Designing an antibody against a thioesterase domain

How can a binder cover a surface where small nonpolar side chains, exposed backbone and charges of both signs lie close together? Burying the nonpolar groups pays, but every polar group stripped of water needs a new partner. That is the problem posed by the helices, strands and loops of this thioesterase domain-containing protein.

Target sequence: MAERESRPLAWLGIETVKAGRGEVALEMEGRPDFADGDRIHRGFLAVLAQSALEGAIAADAVPGQAASGFDLQCNFTGVARAGERLRAVARVVHSGRRTALAECTITGPQGRLIGTATATFQPAEADG

Starting antibody Fv: VH: QVQLVQSGAEVKKPGASVKVSCKASGYTFTDYLMNWVRQAPGQGLEWIGWINPNTGSTKYNEKFKGRVTMTRDTSISTAYMELSRLRSDDTAVYYCATTKIFPFLYLEYWGQGTLVTVSS VL: DIQMTQSPSSLSASVGDRVTITCKASQNINDAVAWFQQKPGKAPKALIYSADRLLSGVPSRFSGSGSGTDFTLTISSLQPEDFATYYCQQYWDKPWTFGQGTKLEIK

Modelled complex:
């Protein structure tokens, strides 16, 4: 199985809190240095979402089979504020030979909705 | 290659504290959670908690709350677990353990274990 | 806390036998199960993660299956070095918990 260290996740303090086949949950503190004023910059929310989506795909994949993401679409309907602990839950919705689709929901404290994301992935040639 | 090397066996009296160390090599220490697990003689395995070596944040099993403290020194890639107010039923082998594969949380790499004996 | 109930507690078998050990979770834990082998005086050694994924360097006679609440570890043709204690572990929700173990002995 090809293994990859994920240094951006460690730098951002993104932690896995749950991982099963086709489903992961990640958490991240909304650090003040991520914020424009008191609002967390949406780019950091996008990294959190992408990480969860990639995690869900990785947790679903056959060992040794990698997948490459080729889009990320986010809809941010709420605001994440500095000091809040943020949670991203991602699930694989479809897993086929040519494409996989995953969805992610980002929430704040008490499950307050911040946004959703989707991404599509294409299996790369495995064992490489 | 990944190695976790723990401090040596300790004998303690009830009421004392013990601090076990775990030195990591063969990977980037701050990138992965460090877990602590214990095993009483002839018994099964019990998770104590973890520390994020990058941030210093911890999560403890509620069974040990108020008695366990996990710390680390990133300059020497070493994690520590201190258990206070020891009782005879804390006699166990204490292991550090980690995993390297995102997003999985199973305990892949283990230290050799540190026997802590608590006796009157 | 999620309870992991292993069965049997001990098992006697001969070299060449097929052995199955089961683990039942007190709630749905998806596939977040690992299996470990432990020999006396040694740390546990991981064999399987995600219920059915074999770790590198683990012999192919080991396999796992299950999802949800019921999980199995199978050794297809027992070898002399396989006599040990086996544990399942869930990593779905904290605290991580282990089965009580299955001691596999020579018949």
């Amino acid at each position: 199985m090809a293994e990859r260290e994920s240094r951006p996740l460690a730098w951002l303090g993104i932690e896995t809190v749950k991982a099963g086949r086709g489903e992961v949950a990640l958490e991240m503190e909304g650090r003040p240095d991520f914020a424009d004023g008191d609002r967390i910059h949406r780019g950091f929310l996008a990294v959190l979402a992408q990480s969860a989506l990639e995690g869900a795909i990785a947790a679903d994949a056959v060992p040794g089979q990698a997948a490459s993401g080729f889009d990320l679409q986010c809809n941010f309907t709420g605001v994440a504020r500095a000091g809040e602990r943020l949670r991203a839950v991602a699930r694989v919705v479809h897993s086929g030979r040519r494409t996989a689709l995953a969805e992610c929901t980002i929430t704040g404290p008490q499950g307050r909705l911040i946004g959703t994301a989707t991404a599509t992935f294409q299996p790369a040639e495995a064992d490489g | 290659q990944v190695q976790l090397v723990q401090s040596g066996a300790e004998v303690k009296k009830p009421g004392a504290s013990v601090k076990v160390s775990c030195k990591a090599s063969g990977y980037t220490f701050t990138d992965y959670l460090m877990n602590w697990v214990r095993q009483a003689p002839g018994q099964g395995l019990e998770w104590i908690g973890w520390i994020n070596p990058n941030t210093g944040s911890t999560k403890y099993n509620e069974k040990f709350k108020g008695r366990v403290t996990m710390t680390r020194d990133t300059s020497i890639s070493t994690a520590y677990m201190e258990l206070s107010r020891l009782r005879s039923d804390d006699t166990a082998v204490y292991y550090c353990a980690t995993t390297k594969i995102f997003p999985f949380l199973y305990l892949e790499y283990w230290g050799q274990g540190t026997l802590v004996t608590v006796s009157s | 806390d999620i309870q992991m109930t292993q069965s049997p507690s001990s098992l006697s078998a001969s070299v060449g036998d097929r052995v199955t050990i089961t683990c039942k979770a007190s709630q749905n834990i998806n596939d977040a199960v690992a299996w470990f082998q432990q020999k006396p005086g040694k740390a546990p050694k991981a064999l399987i993660y995600s219920a059915d994924r074999l770790l590198s360097g683990v012999p192919s006679r080991f396999s796992g299956s299950g999802s949800g609440t019921d999980f199995t570890l199978t050794i297809s043709s027992l070898q002399p070095e396989d006599f040990a204690t086996y544990y399942c572990q869930q990593y779905w929700d904290k605290p991580w918990t282990f089965g009580q173990g299955t001691k596999l002995e020579i018949k």

All structures and binding outcomes here come from computer prediction, with nothing measured in an assay. Numbering is sequential along each chain. Binder residues carry VH or VL, and unlabelled residues belong to the target. Each design is compared with the parent sequence, the best one so far.

Design 1. Does VL N30D+S50K+D52Y bind the target more tightly than the parent sequence? Prediction: No, binding is far weaker. In CDR-L1, VL Asp30 keeps a hydrogen bond to the Arg21 backbone. In CDR-L2, however, VL Lys50 shifts from Arg21 to Ala59, and VL Tyr52 loses the aspartate's salt bridge to Arg21. Replacing an acid and adding a base near this arginine plausibly hurts. The parent stays.

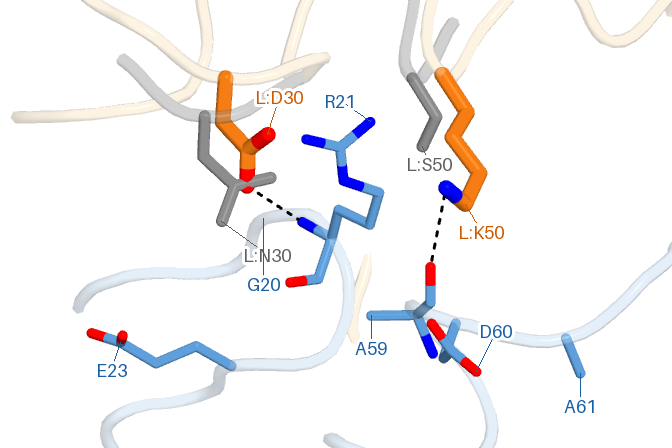
VL N30D and S50K near Gly20, Arg21 and Ala59, with old side chains gray, new ones orange and target residues blue. Dashes in these pictures mark polar contacts in a single prediction; the text goes by what most predictions agree on, which may be fewer bonds.

Design 2. What happens to binding with VH D31Q+N52R+F104Y? Prediction: It probably deteriorates. In CDR-H2, VH Asn52 hydrogen-bonds to Glu15, whereas the longer arginine reaches the Ile14 backbone instead. VH Ser57 also lets go of Glu15. The other two mutations change few contacts, so losing both bonds is the likeliest cause. The parent stays.

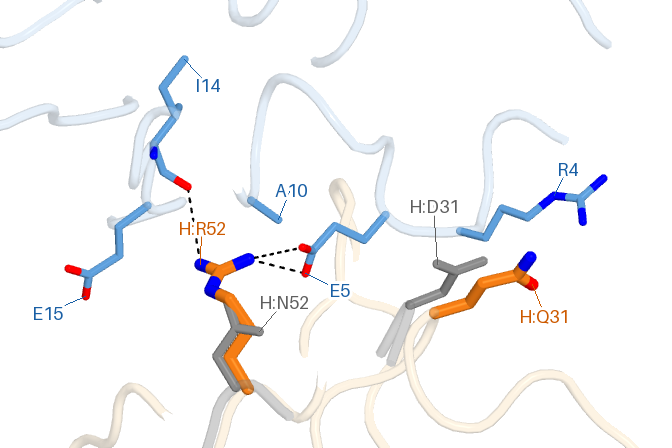
VH D31Q and N52R near Glu5, Ile14 and Glu15, with the old binder overlaid on the new pose.

Design 3. How does VH S57N+K100L+F102Y affect binding? Prediction: Favourably; binding improves. In CDR-H3, VH Leu100 packs against Ala2 and Glu3, where lysine had no steady partner. VH Tyr102 keeps the ring against Leu26 and Gly55 and adds a hydrogen bond to the Ser51 backbone. These gains may outweigh the Glu15 bond lost at VH Asn57. All three mutations enter the parent sequence.

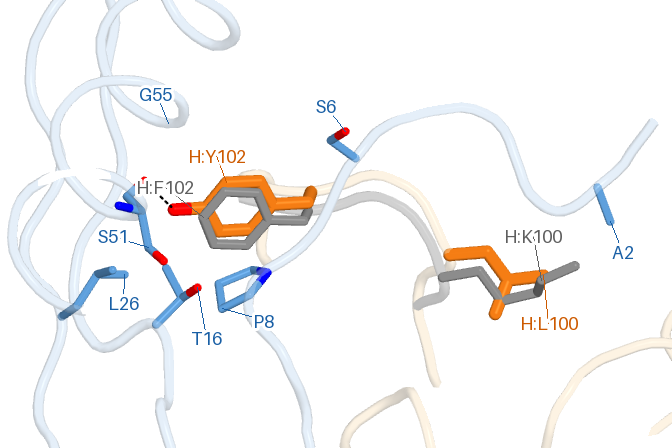
VH F102Y and K100L near Ala2, Leu26, Ser51 and Gly55.

Design 4. Does VH N57S+I101K+F104Y tighten binding? Prediction: No, binding is essentially unchanged. VH Ser57 regains its bond to Glu15, VH Lys101 finds no steady partner, and VH Tyr104 rests on Ala59 as phenylalanine did. Lost packing at Ala2 and Ala58 may offset the restored bond. The parent stays.

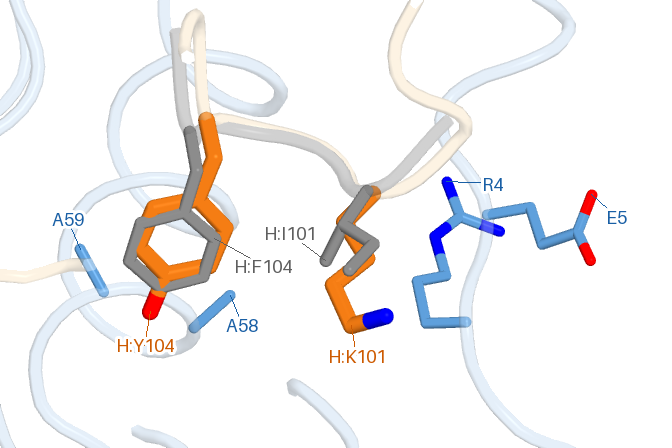
VH F104Y and I101K near Glu5, Ala58 and Ala59.

Design 5. What happens when the binder carries VL N30L+D31Q? Prediction: Binding probably deteriorates. VL Leu30 only grazes Gly20 and Arg21, and its side chain cannot make asparagine's backbone hydrogen bond. VL Gln31 still hydrogen-bonds to Arg21 but gives up the salt bridge. This target loop seems to prefer short polar partners. The parent stays.

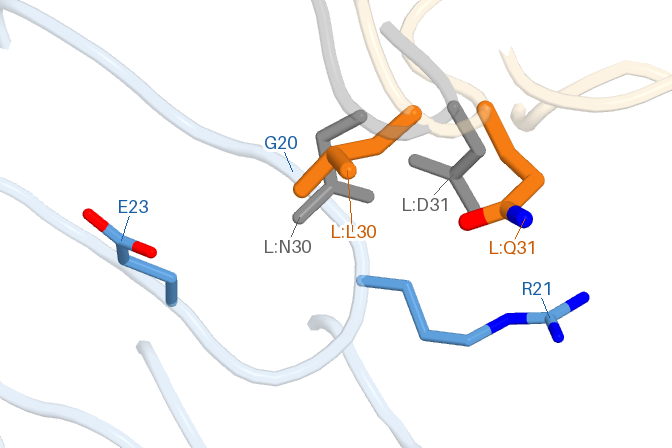
VL N30L and D31Q near Gly20, Arg21 and Glu23.

Design 6. What is the effect of VH Y32L+Y102F with VL D31N? Prediction: Neutral; binding is about the same. In CDR-H1, VH Leu32 loses tyrosine's contact with Glu3. VH Phe102 loses the Ser51 bond but stays on Leu26 and Gly55. VL Asn31 holds the Arg21 backbone without a salt bridge, suggesting that this backbone bond matters more than the charge. The parent stays.

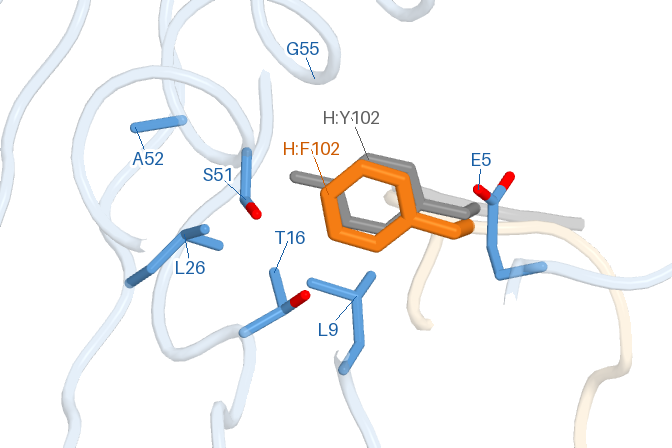
VH Y102F near Leu9, Leu26, Ser51 and Gly55.

Design 7. Does VH D31H with VL Y91F bind more tightly? Prediction: No, binding is essentially unchanged. VH His31 exchanges a salt bridge to Arg7 for a hydrogen bond to Glu5 and packing on Ala10, apparently an even trade. In CDR-L3, VL Phe91 just brushes Ala19, as tyrosine did. The parent stays.

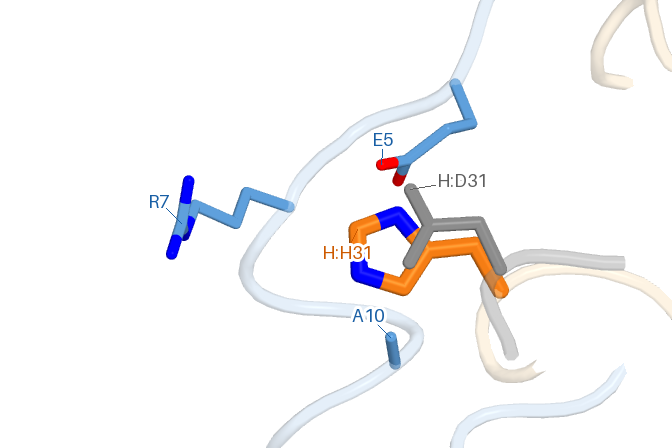
VH D31H near Glu5, Arg7 and Ala10.

Design 8. What happens with VH L33H+I101Y and VL W92Q? Prediction: Binding probably deteriorates. VL Trp92 lies across Lys18, Ala19, Gly20 and Glu23, a strand surface that suits a broad, flat ring. Glutamine hardly reaches it. Both VH positions remain marginal contacts, so the missing ring is the main suspect, although VH Asn52 also loses its Glu15 bond. The parent stays.

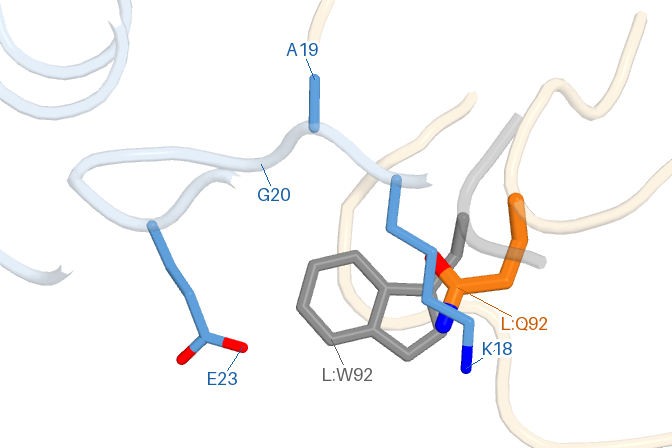
VL W92Q near Lys18, Ala19, Gly20 and Glu23.

Design 9. How does VH L105N with VL R53P affect binding? Prediction: Favourably; binding improves. VH Asn105 replaces packing on Thr16 and Lys18 with a hydrogen bond to the Thr16 backbone, a natural match for an exposed strand. VL Pro53 keeps contact with Pro63 and removes a positive charge near Arg21, but loses backbone bonds to Ala59 and Ala61. Either mutation could help, and both are carried forward.

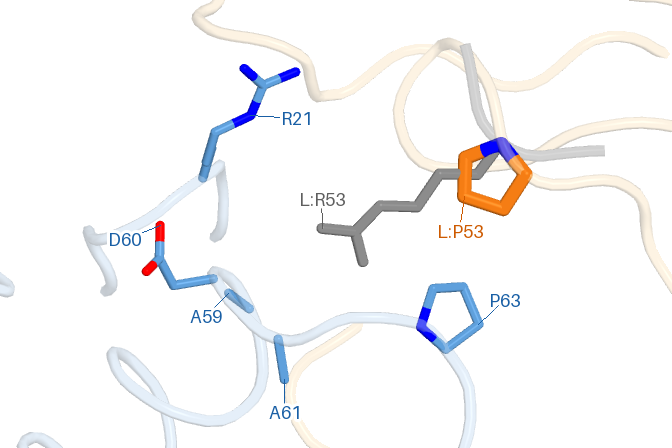
VL R53P near Arg21, Ala59, Ala61 and Pro63.

Design 10. Does VH Y102F+Y106W tighten binding? Prediction: No, binding is essentially unchanged. VH Phe102 packs on Leu9, Leu26 and Gly55 just as tyrosine does, and neither ring at VH 106 makes steady contact. Again the Ser51 bond appears dispensable. The parent stays.

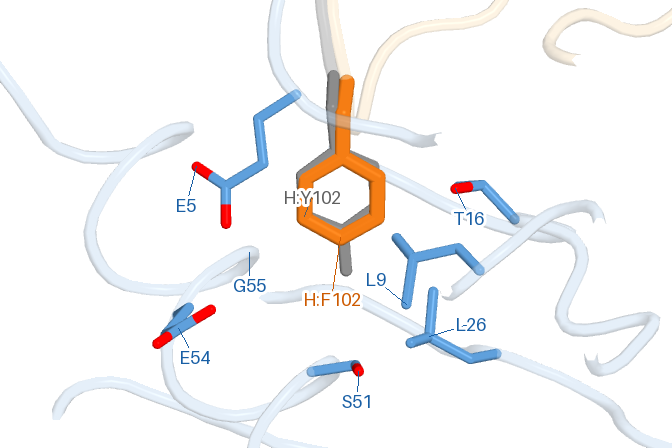
VH Y102F near Leu9, Leu26, Ser51 and Gly55.

Design 11. What happens with VH N54G+N105P and VL P53R? Prediction: Binding probably deteriorates. VH Gly54 has no side chain to pack on Ala10 and Trp11, and VH Pro105 cannot donate a hydrogen bond to Thr16. VH Asn52 also releases Glu15. VL Arg53 recovers its backbone bonds, though its charge again sits near Arg21. The VH losses offer the simplest explanation. The parent stays.

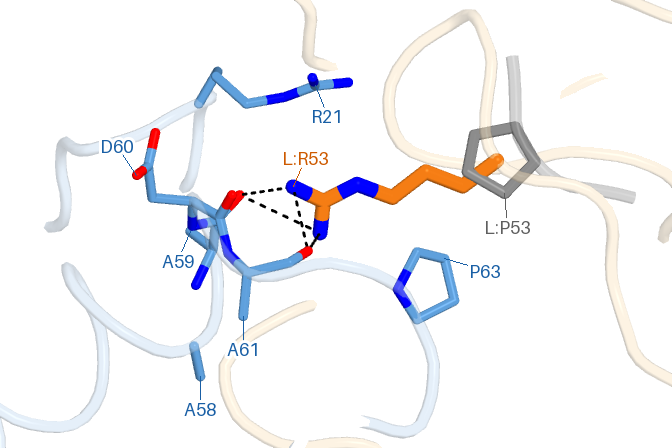
VL P53R near Arg21, Ala59, Ala61 and Pro63.

Design 12. What is the effect of VL N30Y+Y91L+W92Y? Prediction: Very unfavourable; binding suffers greatly. VL Tyr30 loses asparagine's hold on Gly20 and Arg21, while VL Tyr92 only skims Val17 and Lys18. VL 91 stays peripheral. Two neighbouring anchors go together, which likely explains the size of the drop, and even an aromatic ring does not reproduce tryptophan's coverage here. The parent stays.

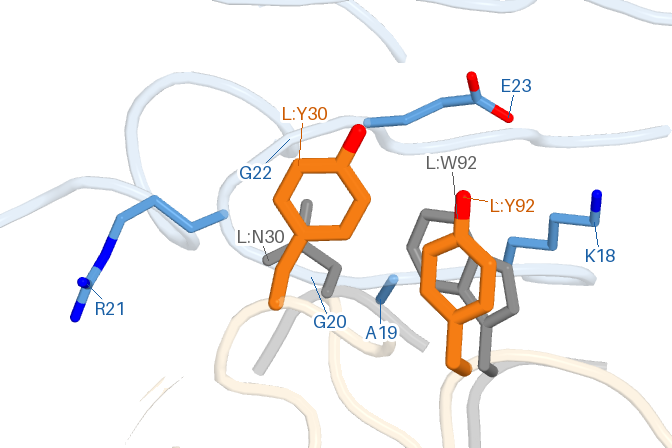
VL W92Y and N30Y near Lys18, Ala19, Gly20 and Arg21.

Design 13. Does VH I101R with VL P53R+K94L bind more tightly? Prediction: Yes, it does. VL Leu94 packs on Val17, which lysine scarcely reached, and VL Trp96 joins it. This nonpolar cluster is a plausible source of the gain, though no mutation is tested alone. VL Arg53 bonds to the Ala61 backbone, VL Asp52 pairs with Arg21, and VH Asn57 bonds to Glu15. VH Arg101 has no steady contact. All three mutations are carried forward.

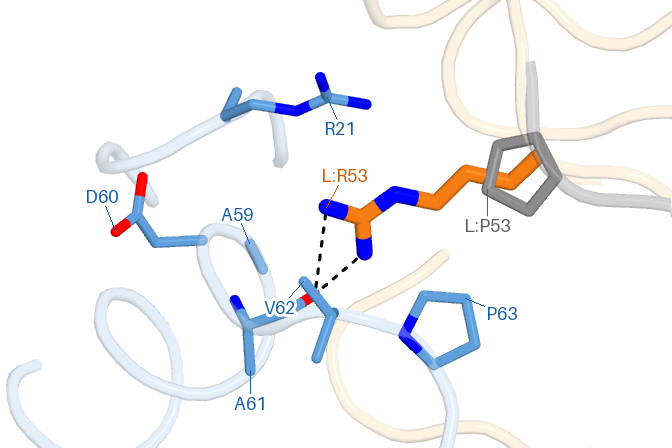
VL P53R near Arg21, Ala61 and Pro63.

Design 14. What happens with VH N57R and VL A32I? Prediction: Binding probably deteriorates sharply. VH Arg57 forms a salt bridge with Glu15 but also comes close to the like charge of Arg85. VL Ile32 packs on Ala19 and Gly20, while VL Asn30 loses its Gly20 packing and Arg21 backbone bond. Repulsion and crowding may both contribute. The parent stays.

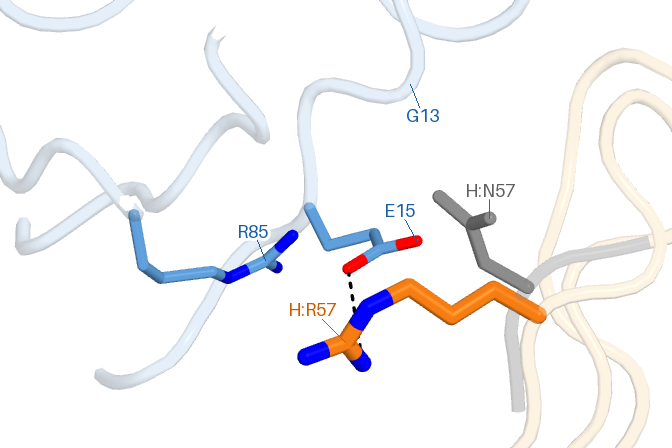
VH N57R near Gly13, Glu15 and Arg85.

Design 13 is the best overall, with a confidently modelled interface and predicted binding far better than at the start. It carries VH S57N+K100L+I101R+F102Y+L105N and VL K94L, with VL 53 back to arginine.

Final sequence: VH: QVQLVQSGAEVKKPGASVKVSCKASGYTFTDYLMNWVRQAPGQGLEWIGWINPNTGNTKYNEKFKGRVTMTRDTSISTAYMELSRLRSDDTAVYYCATTLRYPFNYLEYWGQGTLVTVSS VL: DIQMTQSPSSLSASVGDRVTITCKASQNINDAVAWFQQKPGKAPKALIYSADRLLSGVPSRFSGSGSGTDFTLTISSLQPEDFATYYCQQYWDLPWTFGQGTKLEIK

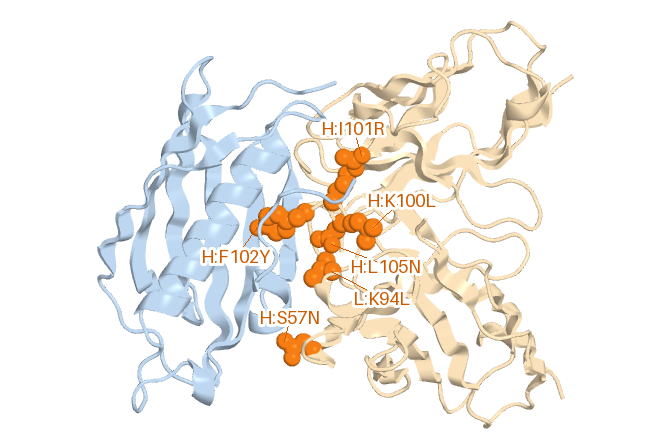
The final complex, with the target pale blue, the binder pale orange and side chains that differ from the start as orange spheres.

What does this target want? The predictions favor nonpolar cover for its small and hydrophobic residues: tyrosine or phenylalanine at VH 102 against Leu9 and Gly55, VH Pro103 and a ring at VH 104 against Ala59, VL Trp92 over Lys18 to Gly20, and VL Leu94 with VL Trp96 on Val17.

Around that packing, they favor short polar side chains. VH Asn52 and either asparagine or serine at VH 57 serve Glu15, VH Asn54 rests on Ala10 and Trp11, and VH Asn105 meets the Thr16 backbone. Arg21 is held by VL Asn30, aspartate or asparagine at VL 31, and VL Asp52.

Although each was tried only alongside other mutations, the predictions argue against arginine at VH 52 or 57, extra bulk at VL 30 or 32, a smaller residue at VL 92, and giving up the acid at VL 52.